User: Which surface of flavin mononucleotide-binding protein does this nanobody cover?

Target: MIRDLNKKECLKMLSENYIGHLAYVYNNSPFVIPITYYYDQKNITVIGYSGEGHKTKALRLNNAIALEVCEIQSINNWQSILIQGTFHELDGATAKYQLHQFSLGVKKLVSKKEDKDLNFINEFSGKVNFEAVPIVYILKIEEITGKIRKPI

Starting nanobody: QVQLVESGGGLVQAGGSLRLSCAASGFGVGFRYKGWYRQAPGKEREFVAAISASGRSTYYADSVKGRFTISRDNAKNTVYLQMNSLKPEDTAVYYCAVVIRNRSSQEFFFLYWGQGTQVTVSS

The two are predicted to dock like this:
């Protein structure tokens, strides 16, 4: 049985996960990469953190994105959401605040789901404290859809 | 933190026109889909119009198509609803909202809305 997810189900799935596949466009070609994210329920935005690279160059030229988040148990037991929206780079105090929210949020979610010590959060915090400033961004959600498949 | 402030409502004769404005402020509110909803006395709040972040896509309820036009000025973080050929059934409180689109259902989920502005259309 396949059906659409409703609003609550889509937002729940977005809020409970922290890995998704980010799609962007460069020179009319699509690219898809995994990212770690945190869903900010208060502002209905997705927080991310990145170094300089192909992704950030591309998104400065064309800020259209899609983000896919899925949970797959088997061929007939899965659910996924697709978000479409826009990329926005942050700076200054706003970037610092949002990176802090990202770090706290992801740490809590990973501890809950994976039951393990999370040194990668400390790596993000360490980079923020160095002279090389990381790129903090948000994804503003414009569209969301979701589907679920369950065994009969 | 997010504020949506509607203005431009009032009393108008049937066949007349009004232009509503919505000034938006707060973190994350800029460059988002915006919409207008309305609620008549004793009725559910209903969708009127929506506009994409860029302004390139617009959406209208069937009851207002051809009479109402949604637009935006992103430099001012302001959304407008031009209402022409007004009818008594357009009488309602009009709310500005930040929305997201559900592509599967073609509906809009609202995230925030303002205090509203009264529009009264007399015959």
């Amino acid at each position: 049985m396949i059906r659409d997810l409703n609003k609550k189900e889509c937002l729940k799935m977005l809020s409970e996960n922290y890995i998704g596949h980010l799609a962007y466009v460069y020179n009319n070609s699509p690219f898809v990469i995994p990212i770690t994210y945190y869903y900010d329920q208060k502002n209905i935005t997705v927080i991310g953190y990145s170094g300089e690279g192909h992704k950030t160059k591309a998104l400065r030229l064309n800020n259209a994105i899609a983000l896919e988040v899925c949970e797959i148990q088997s061929i007939n037991n899965w659910q996924s959401i697709l978000i479409q929206g826009t990329f926005h780079e942050l700076d200054g105090a706003t970037a610092k605040y949002q990176l802090h929210q990202f770090s706290l949020g992801v740490k809590k979610l990973v501890s809950k789901k994976e039951d393990k010590d999370l040194n990668f959060i400390n790596e993000f915090s360490g980079k923020v404290n160095f002279e090389a400033v990381p790129i903090v961004y948000i994804l503003k959600i414009e569209e969301i859809t979701g589907k679920i498949r369950k065994p009969i | 933190q997010v504020q949506l402030v509607e203005s431009g409502g009032g009393l108008v004769q049937a066949g007349g026109s009004l232009r509503l404005s919505c000034a938006a402020s707060g973190f994350g509110v800029g460059f988002r889909y915006k919409g207008w909803y309305r609620q008549a006395p004793g009725k559910e709040r209903e969708f009127v119009a929506a506009i994409s972040a860029s302004g390139r896509s617009t959406y209208y309820a069937d009851s207002v198509k051809g009479r109402f036009t949604i637009s935006r000025d992103n430099a001012k973080n302001t959304v407008y609803l031009q209402m022409n050929s007004l009818k008594p059934e357009d009488t309602a409180v009009y709310y500005c909202a930040v929305v997201i689109r559900n592509r599967s259902s073609q509906e809009f989920f609202f995230l925030y809305w303002g205090q509203g502005t009264q529009v009264t259309v007399s015959s």

Advisor: It covers the target's strand from I138 to T145, the neighbouring turn and strand around N43 and I44, and helical patches at K7 and at T94 and Q98. Numbering runs sequentially along each chain, with no antibody scheme. All structures and binding effects here are computed rather than measured, so they may be mistaken. Each design is compared with the parent sequence, meaning the best one so far.

User: Which direction does binding move with Y112→N?

Advisor: It is predicted to stay about flat. This CDR3 tyrosine only grazes target K42 and I44, and asparagine still brushes I44. The ring seems to contribute little, and the parent sequence stays as it is.

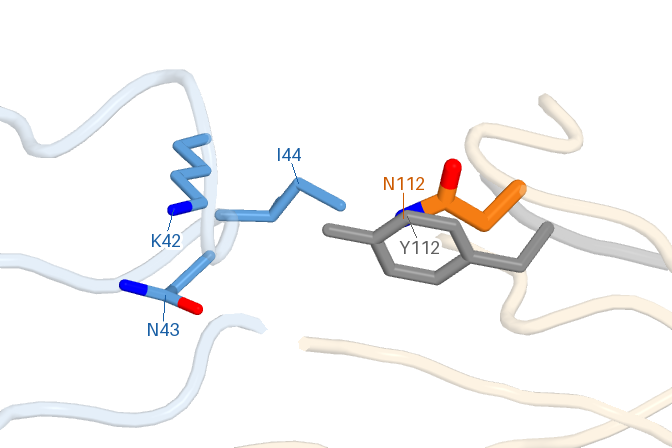
Y112→N near target K42, N43 and I44, with the old side chain gray, the new one orange and target residues blue. These views use one predicted model apiece and draw its polar contacts as dashes; some don't hold up in repeat predictions, and the text doesn't count them.

User: R101→W: good idea or bad idea for binding?

Advisor: Good idea: predicted affinity rises sharply. This CDR3 position gives up a salt bridge to target E143, but still lies against that residue and keeps its backbone hydrogen bonds with target E142 and I144. A broad ring may cover this strand better than a flexible arginine does. Elsewhere, binder N102 gains a hydrogen bond to the target's I144 backbone, binder V2 and S104 meet target N43 and D4 respectively, and binder R103 leaves target T145. R101→W is carried forward.

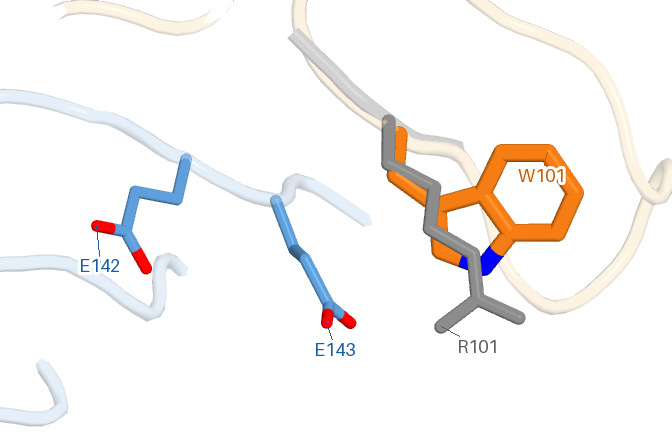
R101→W beside target E142 and E143.

User: Might the G30→S variant be expected to bind the target more poorly?

Advisor: Yes, much poorer binding is expected. In the parent sequence, the backbone of this CDR1 glycine hydrogen-bonds to target K140. The serine design cannot be placed reliably on the target, so its contacts are unknown. The loop may need glycine's small size or unusual backbone freedom.

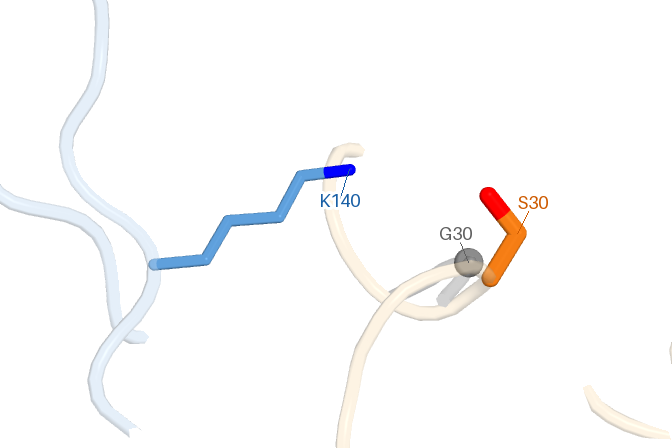
G30→S beside target K140.

User: Would ordering Y33→P give me a better binder than I have now?

Advisor: No, a worse one, by prediction. Both residues rest against target E142 from CDR1, so the contacts don't explain the drop. Proline restricts the backbone and removes its amide hydrogen, which could strain the loop.

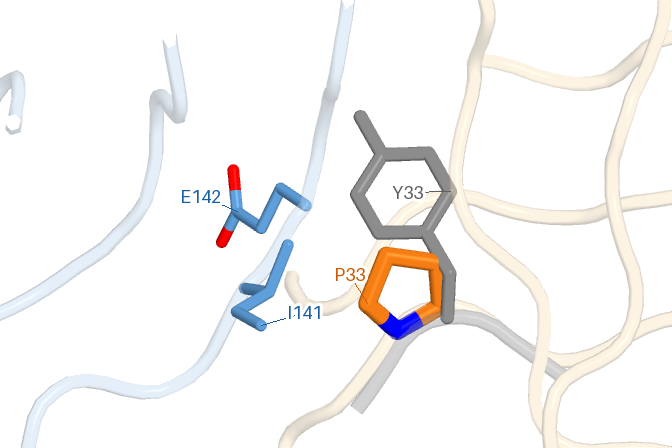
Y33→P beside target I141 and E142.

User: Which way does binding go with R32→H?

Advisor: Nowhere much; modelled binding stays level. In CDR1, histidine keeps arginine's contact with target I44 and the hydrogen bond to its backbone, but lets go of target K140 and I141. Binder G30 and I100 also lose contacts, while binder F31 settles against target H88 and I138, and binder V2 pairs backbones with target K42. Gains and losses appear to cancel, and the parent sequence keeps arginine.

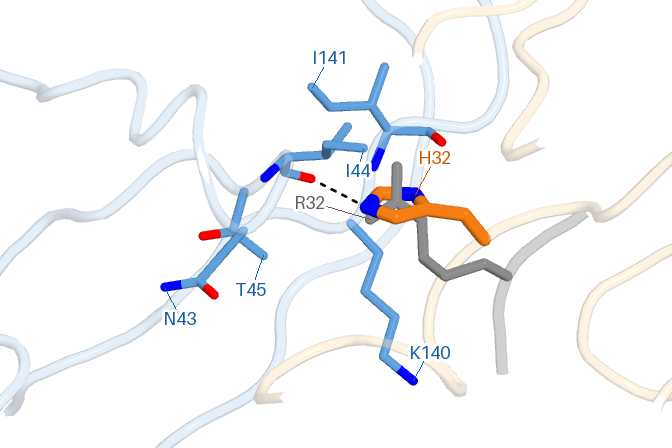
R32→H among target N43, I44, T45, K140 and I141.

User: Is S57→R a good or bad idea for binding?

Advisor: Neither, really. Predicted binding holds steady. This CDR2 position makes no lasting contact with the target as serine or arginine, so the added charge probably has nothing to act on. Serine stays.

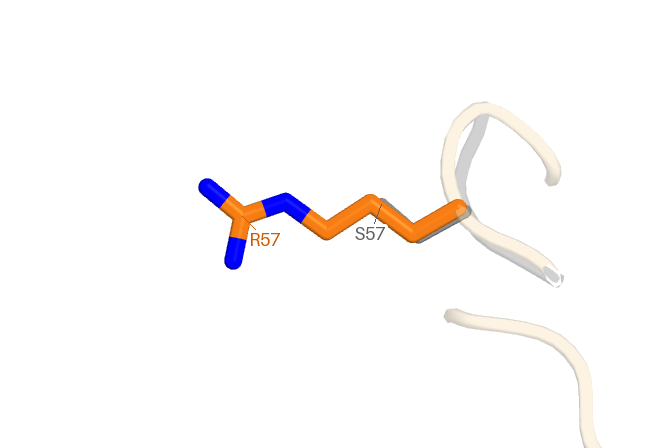
S57→R, with no target residue near enough to be drawn.

User: Should I expect R103→A to bind more poorly?

Advisor: Yes, the computed loss is large. This CDR3 arginine hydrogen-bonds to target Q84 and forms a salt bridge with target E143. The alanine design yields no trustworthy bound structure, but a methyl group can make neither interaction, which is a likely reason for the loss.

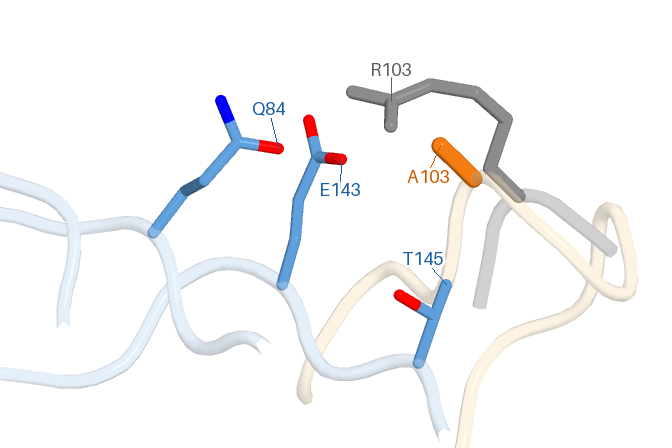
R103→A laid onto the parent sequence's pose, near target Q84, E143 and T145.

User: Would I get a better binder by ordering F31→W?

Advisor: No, it is predicted to be far worse. This CDR1 phenylalanine only skims target K140, and with tryptophan the nanobody's placement becomes uncertain. So light a contact doesn't explain the result, though the larger ring may crowd the loop or the interface.

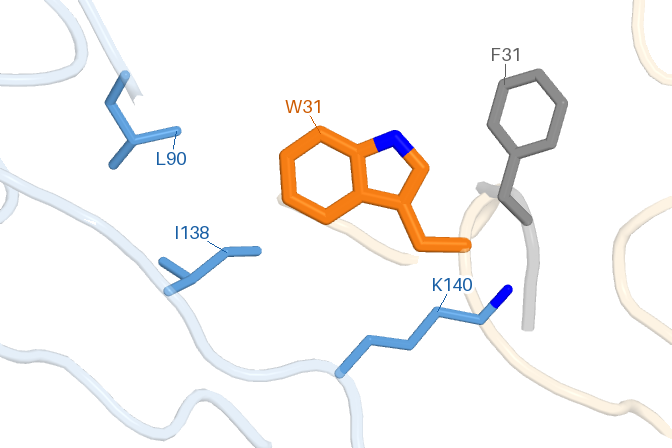
F31→W near target L90, I138 and K140.

User: Where does binding head with F109→I + L111→I?

Advisor: Steeply downward, in the prediction. In the parent sequence's CDR3, F109 lies against target N6, K7 and I144, and L111 against target L11 and I44. No dependable bound arrangement emerges for the variant. Isoleucine is hydrophobic too, but branches close to the backbone and may fit this patch poorly. Neither substitution can be blamed alone.

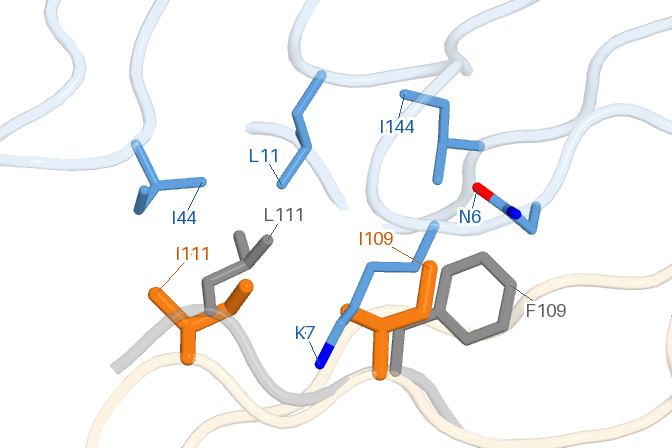
F109→I + L111→I among target N6, K7, L11, I44 and I144.

User: What about F109→W: good idea or bad?

Advisor: Good idea; computed affinity rises. Tryptophan keeps the contacts with target N6, K7 and I144 and also reaches C10 in the target's helix. The larger ring seems to fill the space between helix and strand more fully. It joins R101→W in the parent sequence.

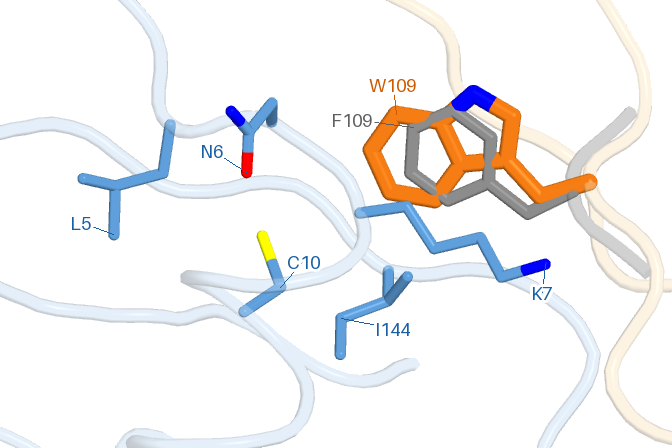
F109→W among target L5, N6, K7, C10 and I144.

User: Might A53→T weaken binding?

Advisor: Yes, much weaker binding is expected. This CDR2 alanine has no persistent target contact, and threonine just reaches target E142. Hydrogen bonds disappear elsewhere, from binder Q1, G30 and R32 to target N43, K140 and I141 respectively. The branched side chain may nudge CDR1 or shift how the nanobody sits.

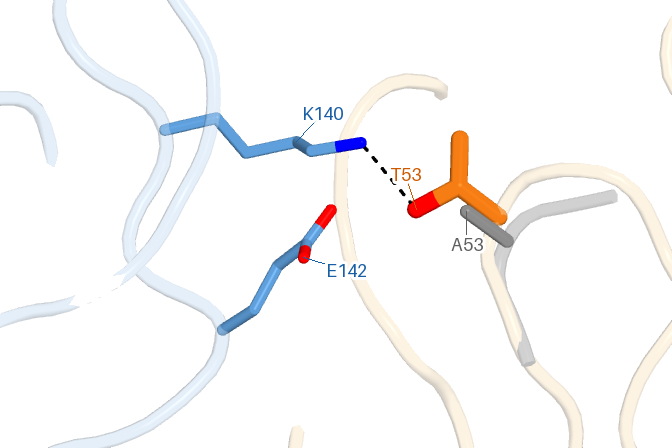
A53→T near target K140 and E142.

User: If I order F110→L, do I get a better binder?

Advisor: No, the prediction is a worse binder. Either residue hydrogen-bonds to target K7 through its CDR3 backbone. With leucine, however, binder Q1 and V2 lose contacts with target N43, and binder V98 with target I44. The aromatic ring may help indirectly by holding the nanobody in position.

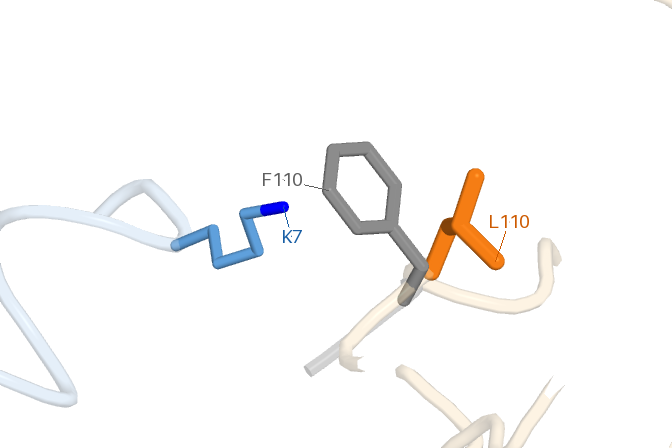
F110→L beside target K7.

User: In which direction does L111→Q take binding?

Advisor: Downward, as modelled. Leucine touches both L11 and I44 of the target, whereas glutamine keeps only I44. A polar amide is probably a poor partner for these two hydrophobic side chains.

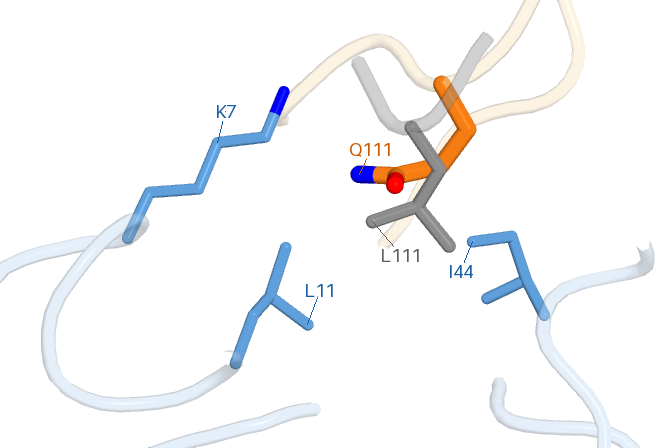
L111→Q near target K7, L11 and I44.

User: N102→I + R103→Q: a good or bad move for binding?

Advisor: A bad move; predicted binding drops a long way. In CDR3, position 102 trades a hydrogen bond to the target's I144 backbone for packing against target K7 and I144. Position 103 loses its links to target Q84 and E143, instead pairing backbones with I144 and touching T145. Other contacts rearrange too, including losses at target N43 and I44. Losing arginine is a plausible cause, given R103→A, but this design doesn't separate the two substitutions.

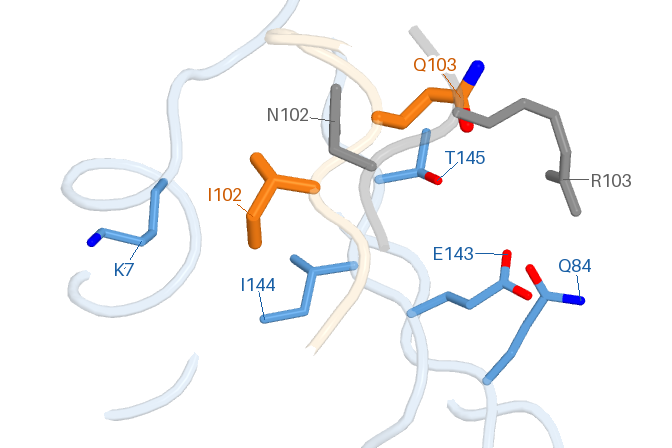
N102→I + R103→Q among target K7, Q84, E143, I144 and T145.

User: Is R32→H + F110→Y likely to bind more poorly?

Advisor: No, it is expected to bind better. Histidine hydrogen-bonds to the target backbone at N43 and I44, where arginine uses I44 and I141, and tyrosine keeps the backbone bond to target K7. Binder F31 gains packing against target H88, I138 and K140, while binder G30 loses its bond to K140. R32→H alone is about neutral in an earlier parent sequence, and F110→Y has no design of its own, so the credit goes to the pair. Both are carried forward.

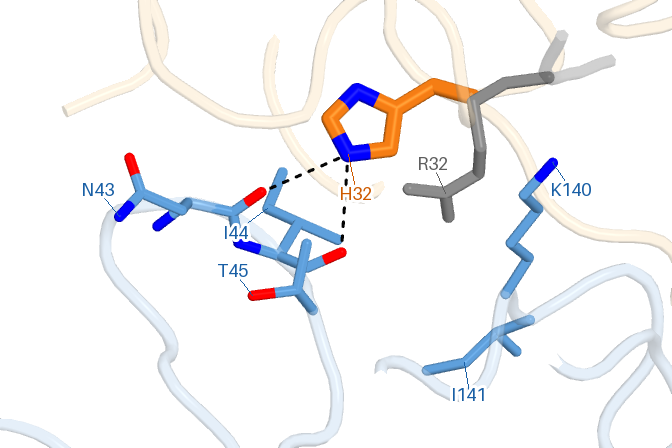
R32→H near target N43, I44, T45, K140 and I141.

User: Would ordering V98→L + R103→L improve on what I have now?

Advisor: No, it gives a far worse predicted binder. In CDR3, V98 sits against target I44, which the longer leucine only grazes. Leucine at 103 brushes target E143, I144 and T145, without the salt bridge or the hydrogen bond to target Q84. Contacts with target K42 and N43 are lost as well. Either substitution could contribute, though the result fits the other designs that remove R103.

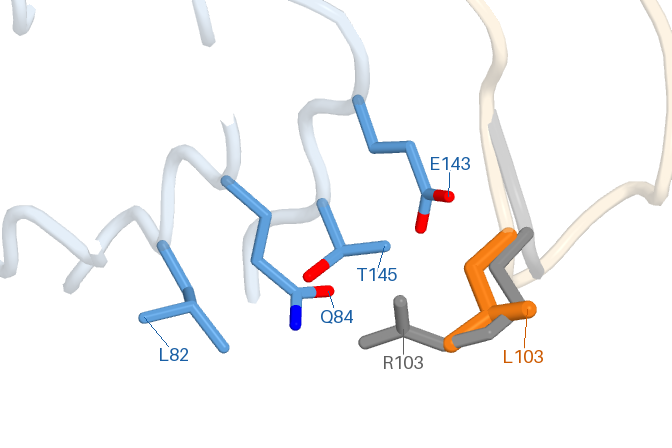
R103→L near target L82, Q84, E143 and T145.

User: Which way does Y110→W move binding?

Advisor: Neither way; it stays roughly flat in the prediction. The backbone hydrogen bond to target K7 persists, and the bigger ring adds no contact. This position seems to accept different aromatic side chains, and the parent sequence keeps tyrosine.

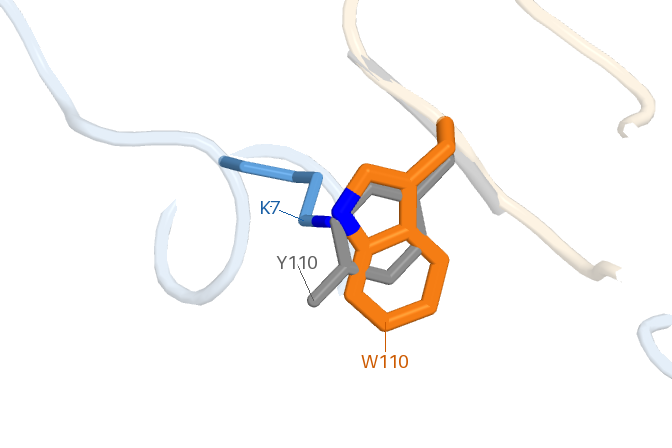
Y110→W beside target K7.

User: Which design is best overall?

Advisor: The one carrying R32→H + R101→W + F109→W + F110→Y. It is predicted to bind far better than the starting nanobody, and its interface is modelled with confidence.

Its sequence is: QVQLVESGGGLVQAGGSLRLSCAASGFGVGFHYKGWYRQAPGKEREFVAAISASGRSTYYADSVKGRFTISRDNAKNTVYLQMNSLKPEDTAVYYCAVVIWNRSSQEFWYLYWGQGTQVTVSS

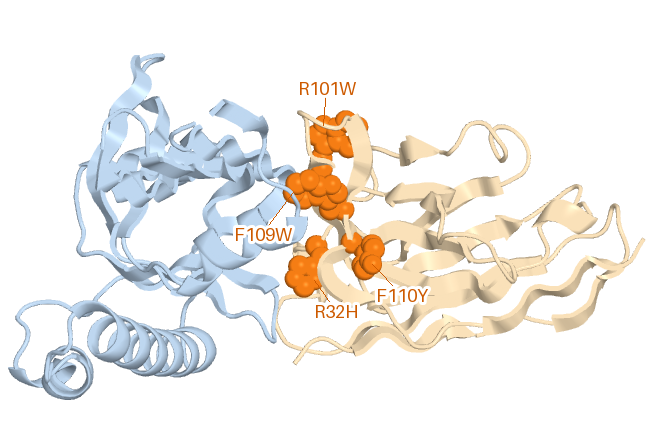
The whole final complex, with the target pale blue, the binder pale orange and the side chains that differ from the start as orange spheres.

User: What does this target want from a binder?

Advisor: The predictions favor a CDR3 that pairs its backbone with the target strand at E142 and I144 and lays tryptophan at binder position 101 over target E143. Charge appears dispensable there but valuable at binder 103, where arginine reaches target Q84 and E143. Toward the target's helix, they favor a large aromatic at binder 109, reaching target C10, and leucine at binder 111, spanning target L11 and I44. Binder 110 bonds through its backbone, yet seems to prefer an aromatic ring.

In CDR1, they favor keeping G30, F31 and Y33, with histidine at 32 when it accompanies tyrosine at 110. Binder F27 and I100 also sit against the target, though no design tests them.

For predicted affinity, avoid removing the binder's R103, adding bulk at 30, 31 or 53, or placing proline at 33, leucine at 110, glutamine at 111, or isoleucines at both 109 and 111.